Q: How does a nanobody grip a surface that mixes greasy side chains with charged loops and exposed backbone? The target is a histidine phosphatase family protein from an Alphaproteobacteria bacterium.

Target sequence: MIIPLKPFYFIRHGETDWNRRNLIMGSQDIPLNEVGFSQAHEASSILANEGFGVIISSPRIRAKQTAEVISKKTNKMILFEEGLAEITWGEAEGQPPDPTKSIFNDADRPPGAETFSAFQGRVVEAIRAVLLREKIPLIVSHGGVFKALTYYLGYQDLRSSNCTPYLFKPPSEFSRLWLVCPLCQKG

Starting nanobody: EVQLVESGGGLVQAGDSLRLSCTASGRIPRNSISAWFRQAPGKEREFVSVIQWLGGATDYADSVRGRFSISADSAKNTVYLQMNSLKPEDTAVYYCAVARLRGDPDESLEDKIDHWGQGTQVTVSS

A: It has to cover the nonpolar patches while finding partners for polar groups that lose their water. The structures and binding effects here, however plausible, are computed rather than measured. Numbering runs sequentially along each chain, without an antibody scheme, and each trial changes the template, meaning the best binder so far.

Q: How does N31R/R102W look for binding?

A: Poor; predicted binding deteriorates, so the template stays. In CDR1, R31 adds a hydrogen bond to the backbone of target P182. In CDR3, however, W102 loses the backbone hydrogen bond to target K169 and only grazes the surface, while binder E110 loses its bond to target S172. The losses may outweigh the gain.

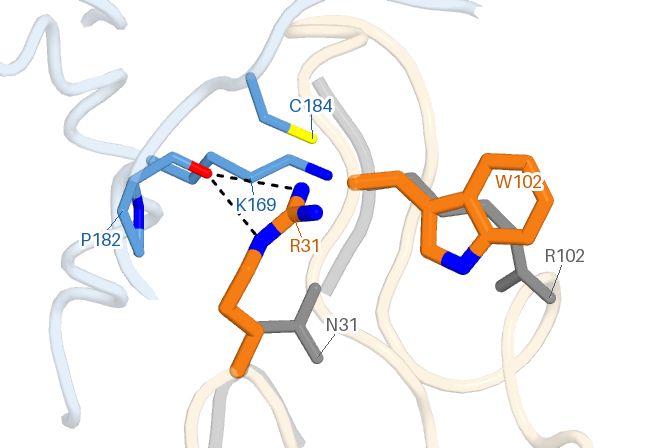
R102W and N31R, with old side chains gray, new ones orange, and target K169, P182 and C184 blue. Each close-up shows one of several predicted models, with close polar atoms joined by dashes; the discussion ignores those that don't recur across predictions.

Q: Is Q52V/E107I likely to gain or lose affinity?

A: Likely to gain a great deal, and this becomes the template. In CDR2, V52 gives up glutamine's hydrogen bonds to target Y155 and V180 but still rests against Y155. In CDR3, I107 keeps the backbone bond to target K169. No new contact explains the gain; a lower cost of shedding water is one possibility.

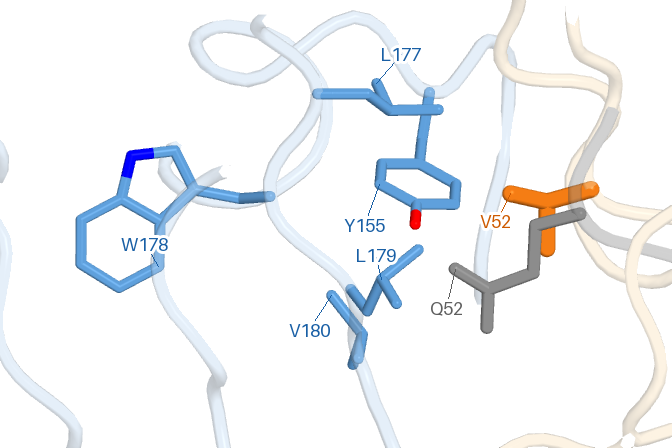
Q52V beside target Y155, L177 and V180.

Q: Pick the word for V52I/E110Q: stronger or weaker?

A: Weaker, by prediction, and neither change is kept. I52 reaches target L177 as well as Y155, and Q110 in CDR3 removes a negative charge near target E173 while still touching F174. Both look helpful, so the contacts leave this result unexplained.

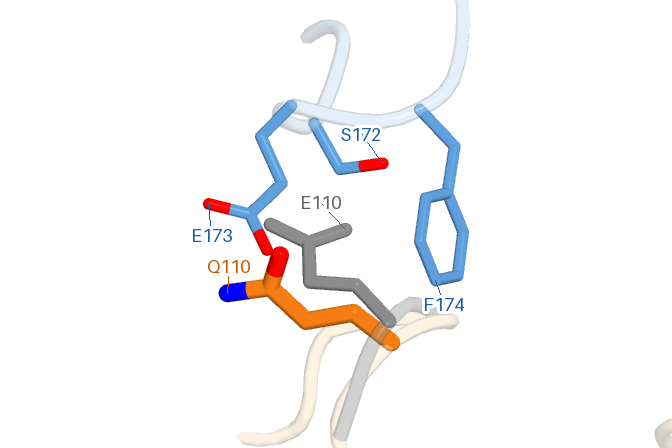
E110Q beside target S172, E173 and F174.

Q: Evaluate the effect of G103A/P105I on affinity.

A: Predicted affinity increases, and both CDR3 changes join the template. Where glycine only skims the surface, alanine's methyl group meets target L183. I105 covers target P7 and L167, as proline does, and binder I33 gains contact with target L179. Better nonpolar packing is a plausible reason, though neither change is tested alone.

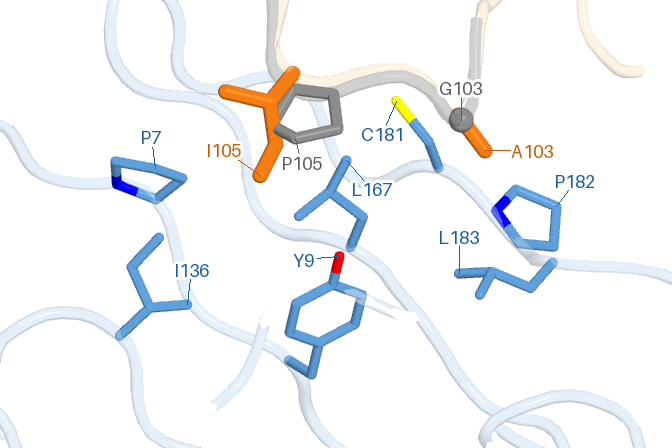
P105I and G103A with target P7, L167 and L183.

Q: Does N31F/V52T bind more tightly or more loosely than the template?

A: More tightly in the model, so both changes carry forward. N31 has no stable partner in the template, whereas F31 lies against target P182 and Q185 and hydrogen-bonds to Q185 through its backbone. T52, similar in shape to valine, retains contact with target Y155. The added contacts are in CDR1, but either change could contribute.

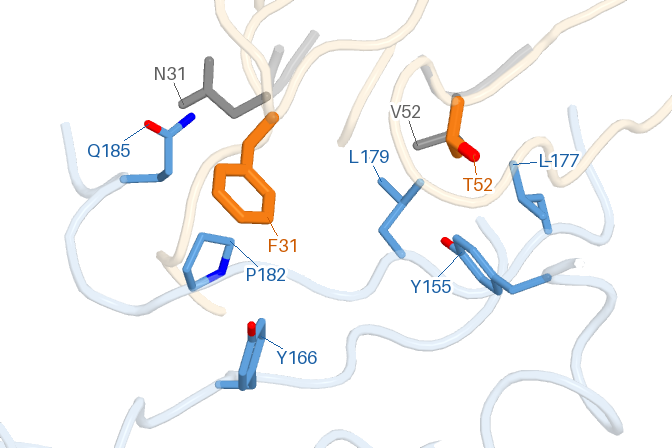
V52T and N31F with target Y155, P182 and Q185.

Q: What is the outlook for F31P/I105T?

A: Very poor; modelled binding deteriorates sharply, and the template stands. P31 keeps target P182 but loses both the packing and the hydrogen bond with Q185. T105 still meets target P7 and L167, although its smaller, more polar side chain probably suits them less. Binder A103 also loses target L183.

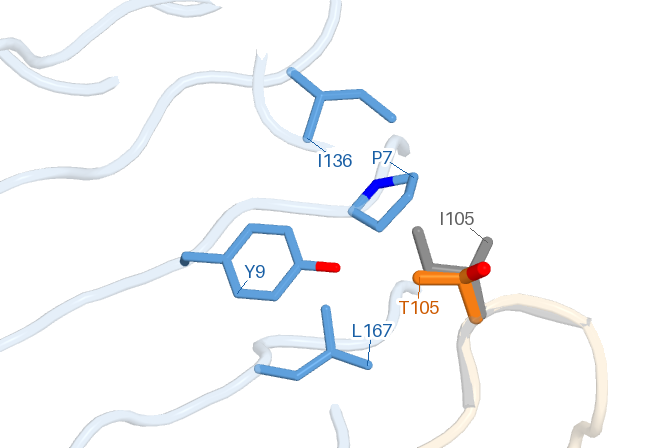
I105T among target P7, Y9, I136 and L167.

Q: Should G55W/D59Q gain or lose affinity?

A: It is likely to lose heavily and is dropped. In the template's CDR2, G55 bonds backbone to backbone with target Q156, and D59 hydrogen-bonds to target S175 and the backbone of R176. The variant cannot be placed reliably, so its contacts are unknown; either change might disrupt those bonds.

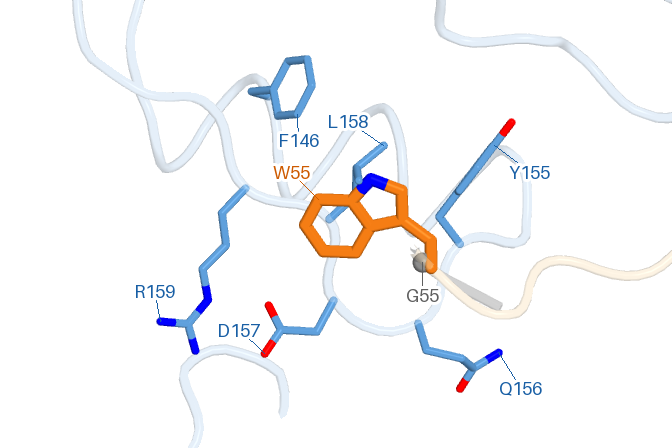
G55W laid onto the template's pose, near target Y155, Q156 and L158.

Q: Stronger or weaker with G55L/E110Y?

A: Much weaker, as computed, so the template holds. L55 trades the backbone bond to target Q156 for contact with Y155 and L158, and binder T52 loses target Y155. Y110 still touches target F174 but forfeits glutamate's hydrogen bonds to S172 and the E173 backbone. Added bulk seems a poor substitute for those bonds.

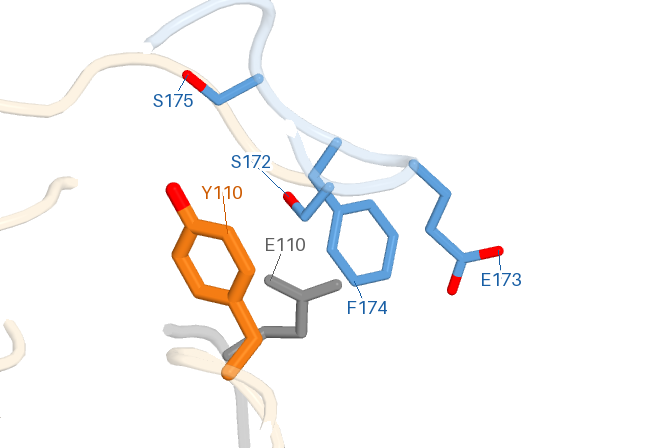
E110Y beside target S172, E173 and F174.

Q: What does G55K/L109M do to affinity?

A: Predicted affinity decreases, and the pair is set aside. K55 lies along target D157 and L158 without the Q156 bond. In CDR3, M109 loses leucine's hold on target L179 and finds no lasting replacement, perhaps because a flexible chain settles less readily. The loop's backbone bonds to target K169 also rearrange.

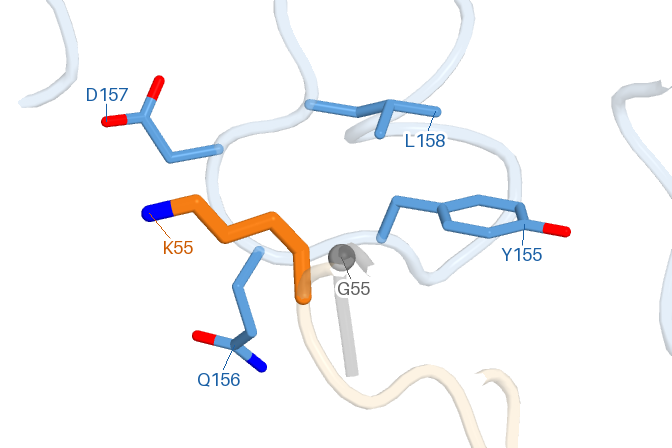
G55K beside target Q156, D157 and L158.

Q: Would F31Y/A103F hold the target more tightly or more loosely?

A: Far more loosely, the prediction says, and neither change stays. Y31 retains target P182 but loses Q185. F103 spreads over target C181, P182 and L183, yet lacks alanine's backbone bonds to Q185 and K186. The ring may push CDR3 away from the target's tail.

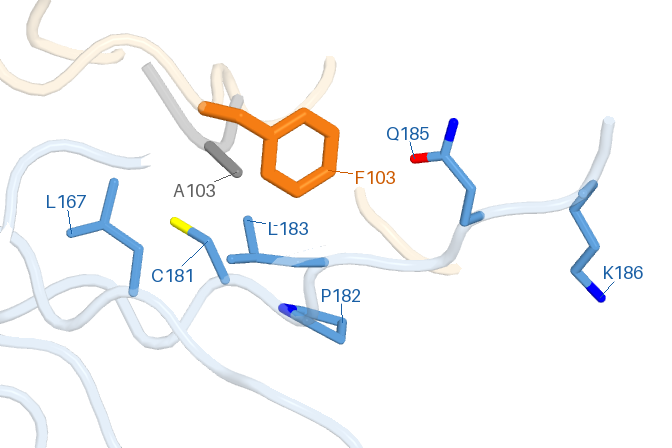
A103F with target C181, P182, L183, Q185 and K186.

Q: How does binding look with D59R/R102S?

A: Very poor; it is expected to fall steeply, leaving the template as it is. There is no trustworthy pose to read contacts from. Arginine would replace D59's hydrogen-bond acceptors with a positive charge near target R176, a plausible penalty, though S102 may also matter.

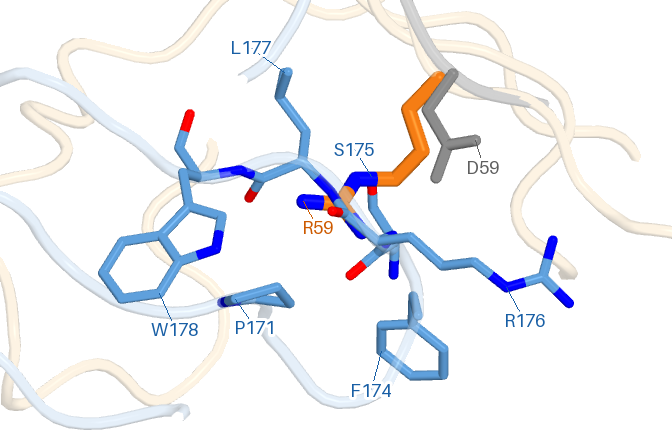
D59R laid onto the template's pose, near target S175 and R176.

Q: Assess whether G56T/R100I gains or loses affinity.

A: Likely to lose, so it is not adopted. Position 56 in CDR2 only brushes the target before and after, and I100 in CDR3 loses arginine's marginal contact with the target's tail. The contacts explain little, although two beta-branched residues could alter the loops' shapes.

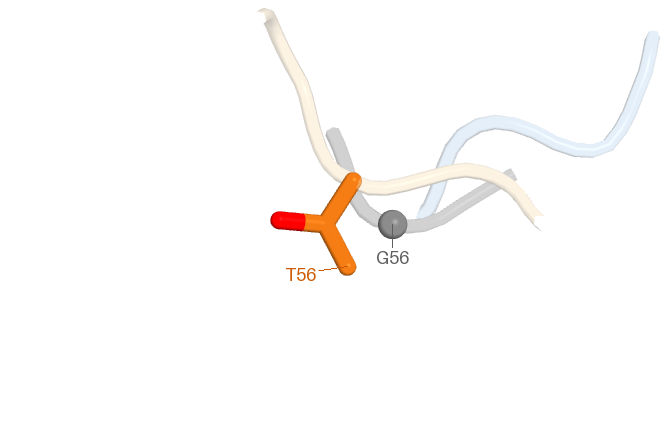
G56T, with no target residue near enough to draw.

Q: Which word fits D59Y/R102Q, stronger or weaker?

A: Weaker by a wide predicted margin, and the template remains. The bound arrangement is too uncertain to interpret. Every variant replacing D59 shares this outcome, suggesting that a short carboxylate suits target S175 and R176, though each carries a second change.

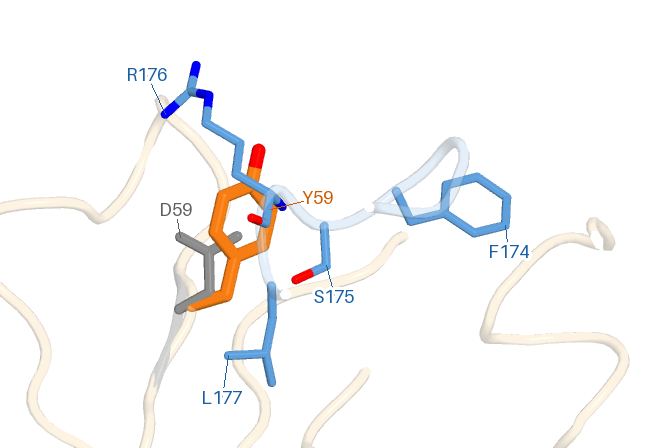
D59Y laid onto the template's pose, near target F174, S175 and R176.

Q: How does F31Y/D104N affect affinity?

A: There is no discernible predicted effect, so the template is retained. Y31 touches target P182 and Q185 without the backbone bond. In CDR3, N104 keeps its backbone bond to target K169 but loses the K186 salt bridge and the G187 hydrogen bond, which may be worth little. Since F31Y is tolerated here, A103F is the likelier cause of the earlier drop.

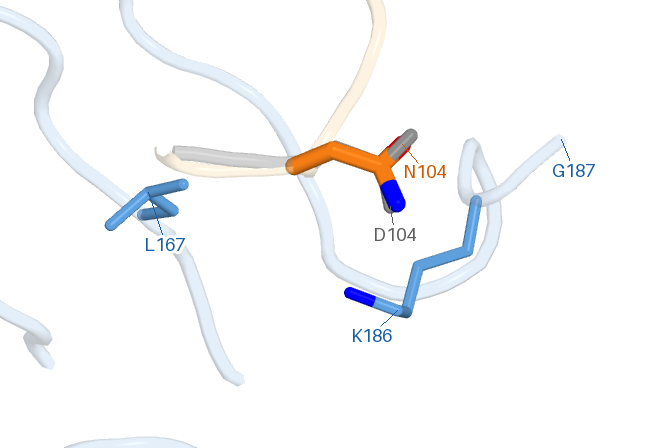
D104N beside target L167, K186 and G187.

Q: Is binding tighter or looser with A57G/I105F?

A: Looser in the model, and both changes are left behind. G57 in CDR2 lacks the methyl group that meets target Y155 and L177. F105 adds target Y9 and I136 to its contacts, but binder I107 loses its bond to target K169 and binder E110 leaves target F174. The larger ring may shift CDR3 unfavorably.

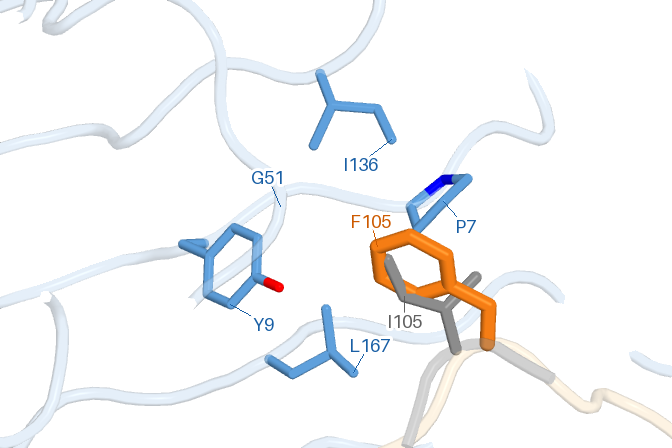
I105F among target P7, Y9, I136 and L167.

Q: What are the prospects for G55Y/A103D?

A: Very poor; computed binding declines greatly, and the template is unchanged. Y55 reaches target Y155, L158 and V180 but loses the Q156 bond, while binder T52 loses its contact with target Y155. D103 forms a salt bridge with target K186 but lacks the backbone bonds to Q185 and K186. Side-chain gains again appear not to repay backbone losses.

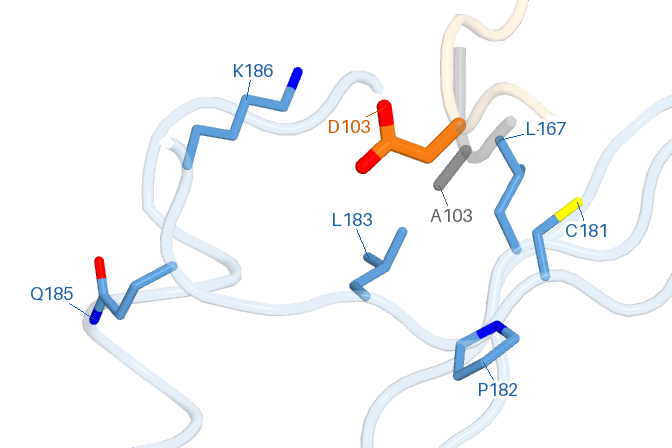
A103D beside target L183, Q185 and K186.

Q: Is a gain or a loss of affinity more likely for R102D/I107L?

A: A loss is predicted, so the pair is not kept. Both positions preserve their backbone bonds to target K169, and the contacts offer no explanation. The charge reversal or the altered branching might affect CDR3's conformation.

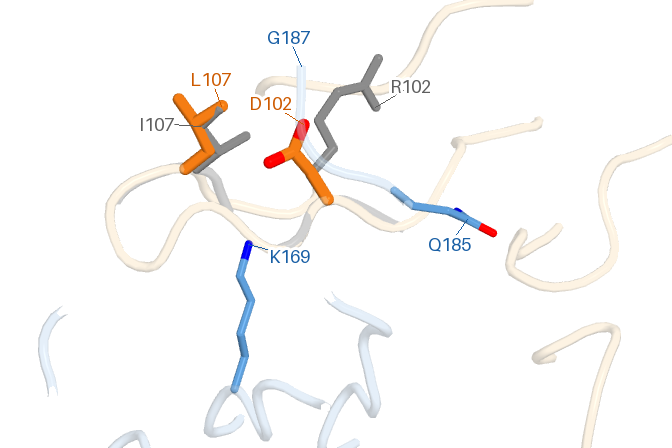
R102D and I107L with target K169, Q185 and G187.

Q: Which design comes out best overall?

A: The one carrying N31F/Q52T/G103A/P105I/E107I. It is predicted to bind far better than the starting nanobody, with a confidently modelled interface.

Final sequence: EVQLVESGGGLVQAGDSLRLSCTASGRIPRFSISAWFRQAPGKEREFVSVITWLGGATDYADSVRGRFSISADSAKNTVYLQMNSLKPEDTAVYYCAVARLRADIDISLEDKIDHWGQGTQVTVSS

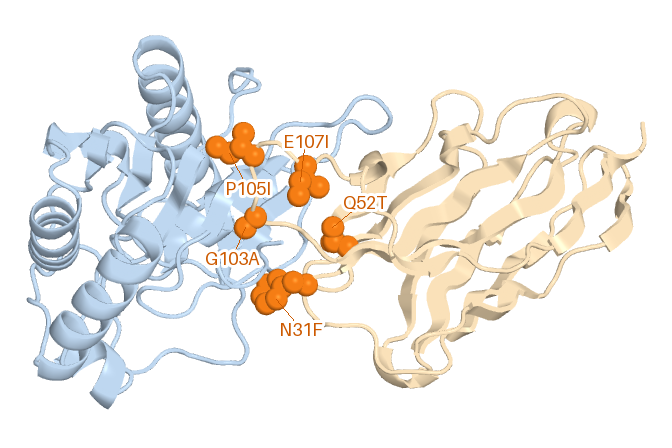
The final complex, with the target pale blue, the binder pale orange and side chains that differ from the start as orange spheres.

Q: What does this target want from a binder?

A: The predictions favor well-fitted nonpolar contacts that leave backbone hydrogen bonds intact. In CDR3, that means a small alanine at 103 against target L183, isoleucine at 105 over target P7 and L167, and leucines at 101 and 109 on target L179. The binder's backbone at 102, 104 and 107 engages target K169, with arginine preferred at 102 and isoleucine at 107. In CDR1, an aromatic residue at 31 suits target P182 and Q185.

In CDR2, they favor a compact residue at 52 and alanine at 57 beside target Y155, with glycine at 55 for the backbone bond to target Q156. The polar side chains to preserve appear to be binder D59, facing target S175 and R176, and CDR3's E110, facing target S172 and E173.

They disfavor enlarging 55, replacing D59, putting a ring or a charge at 103, and generally trading backbone bonds for extra side-chain contact. Because the changes all come in pairs, each single-position preference remains an inference.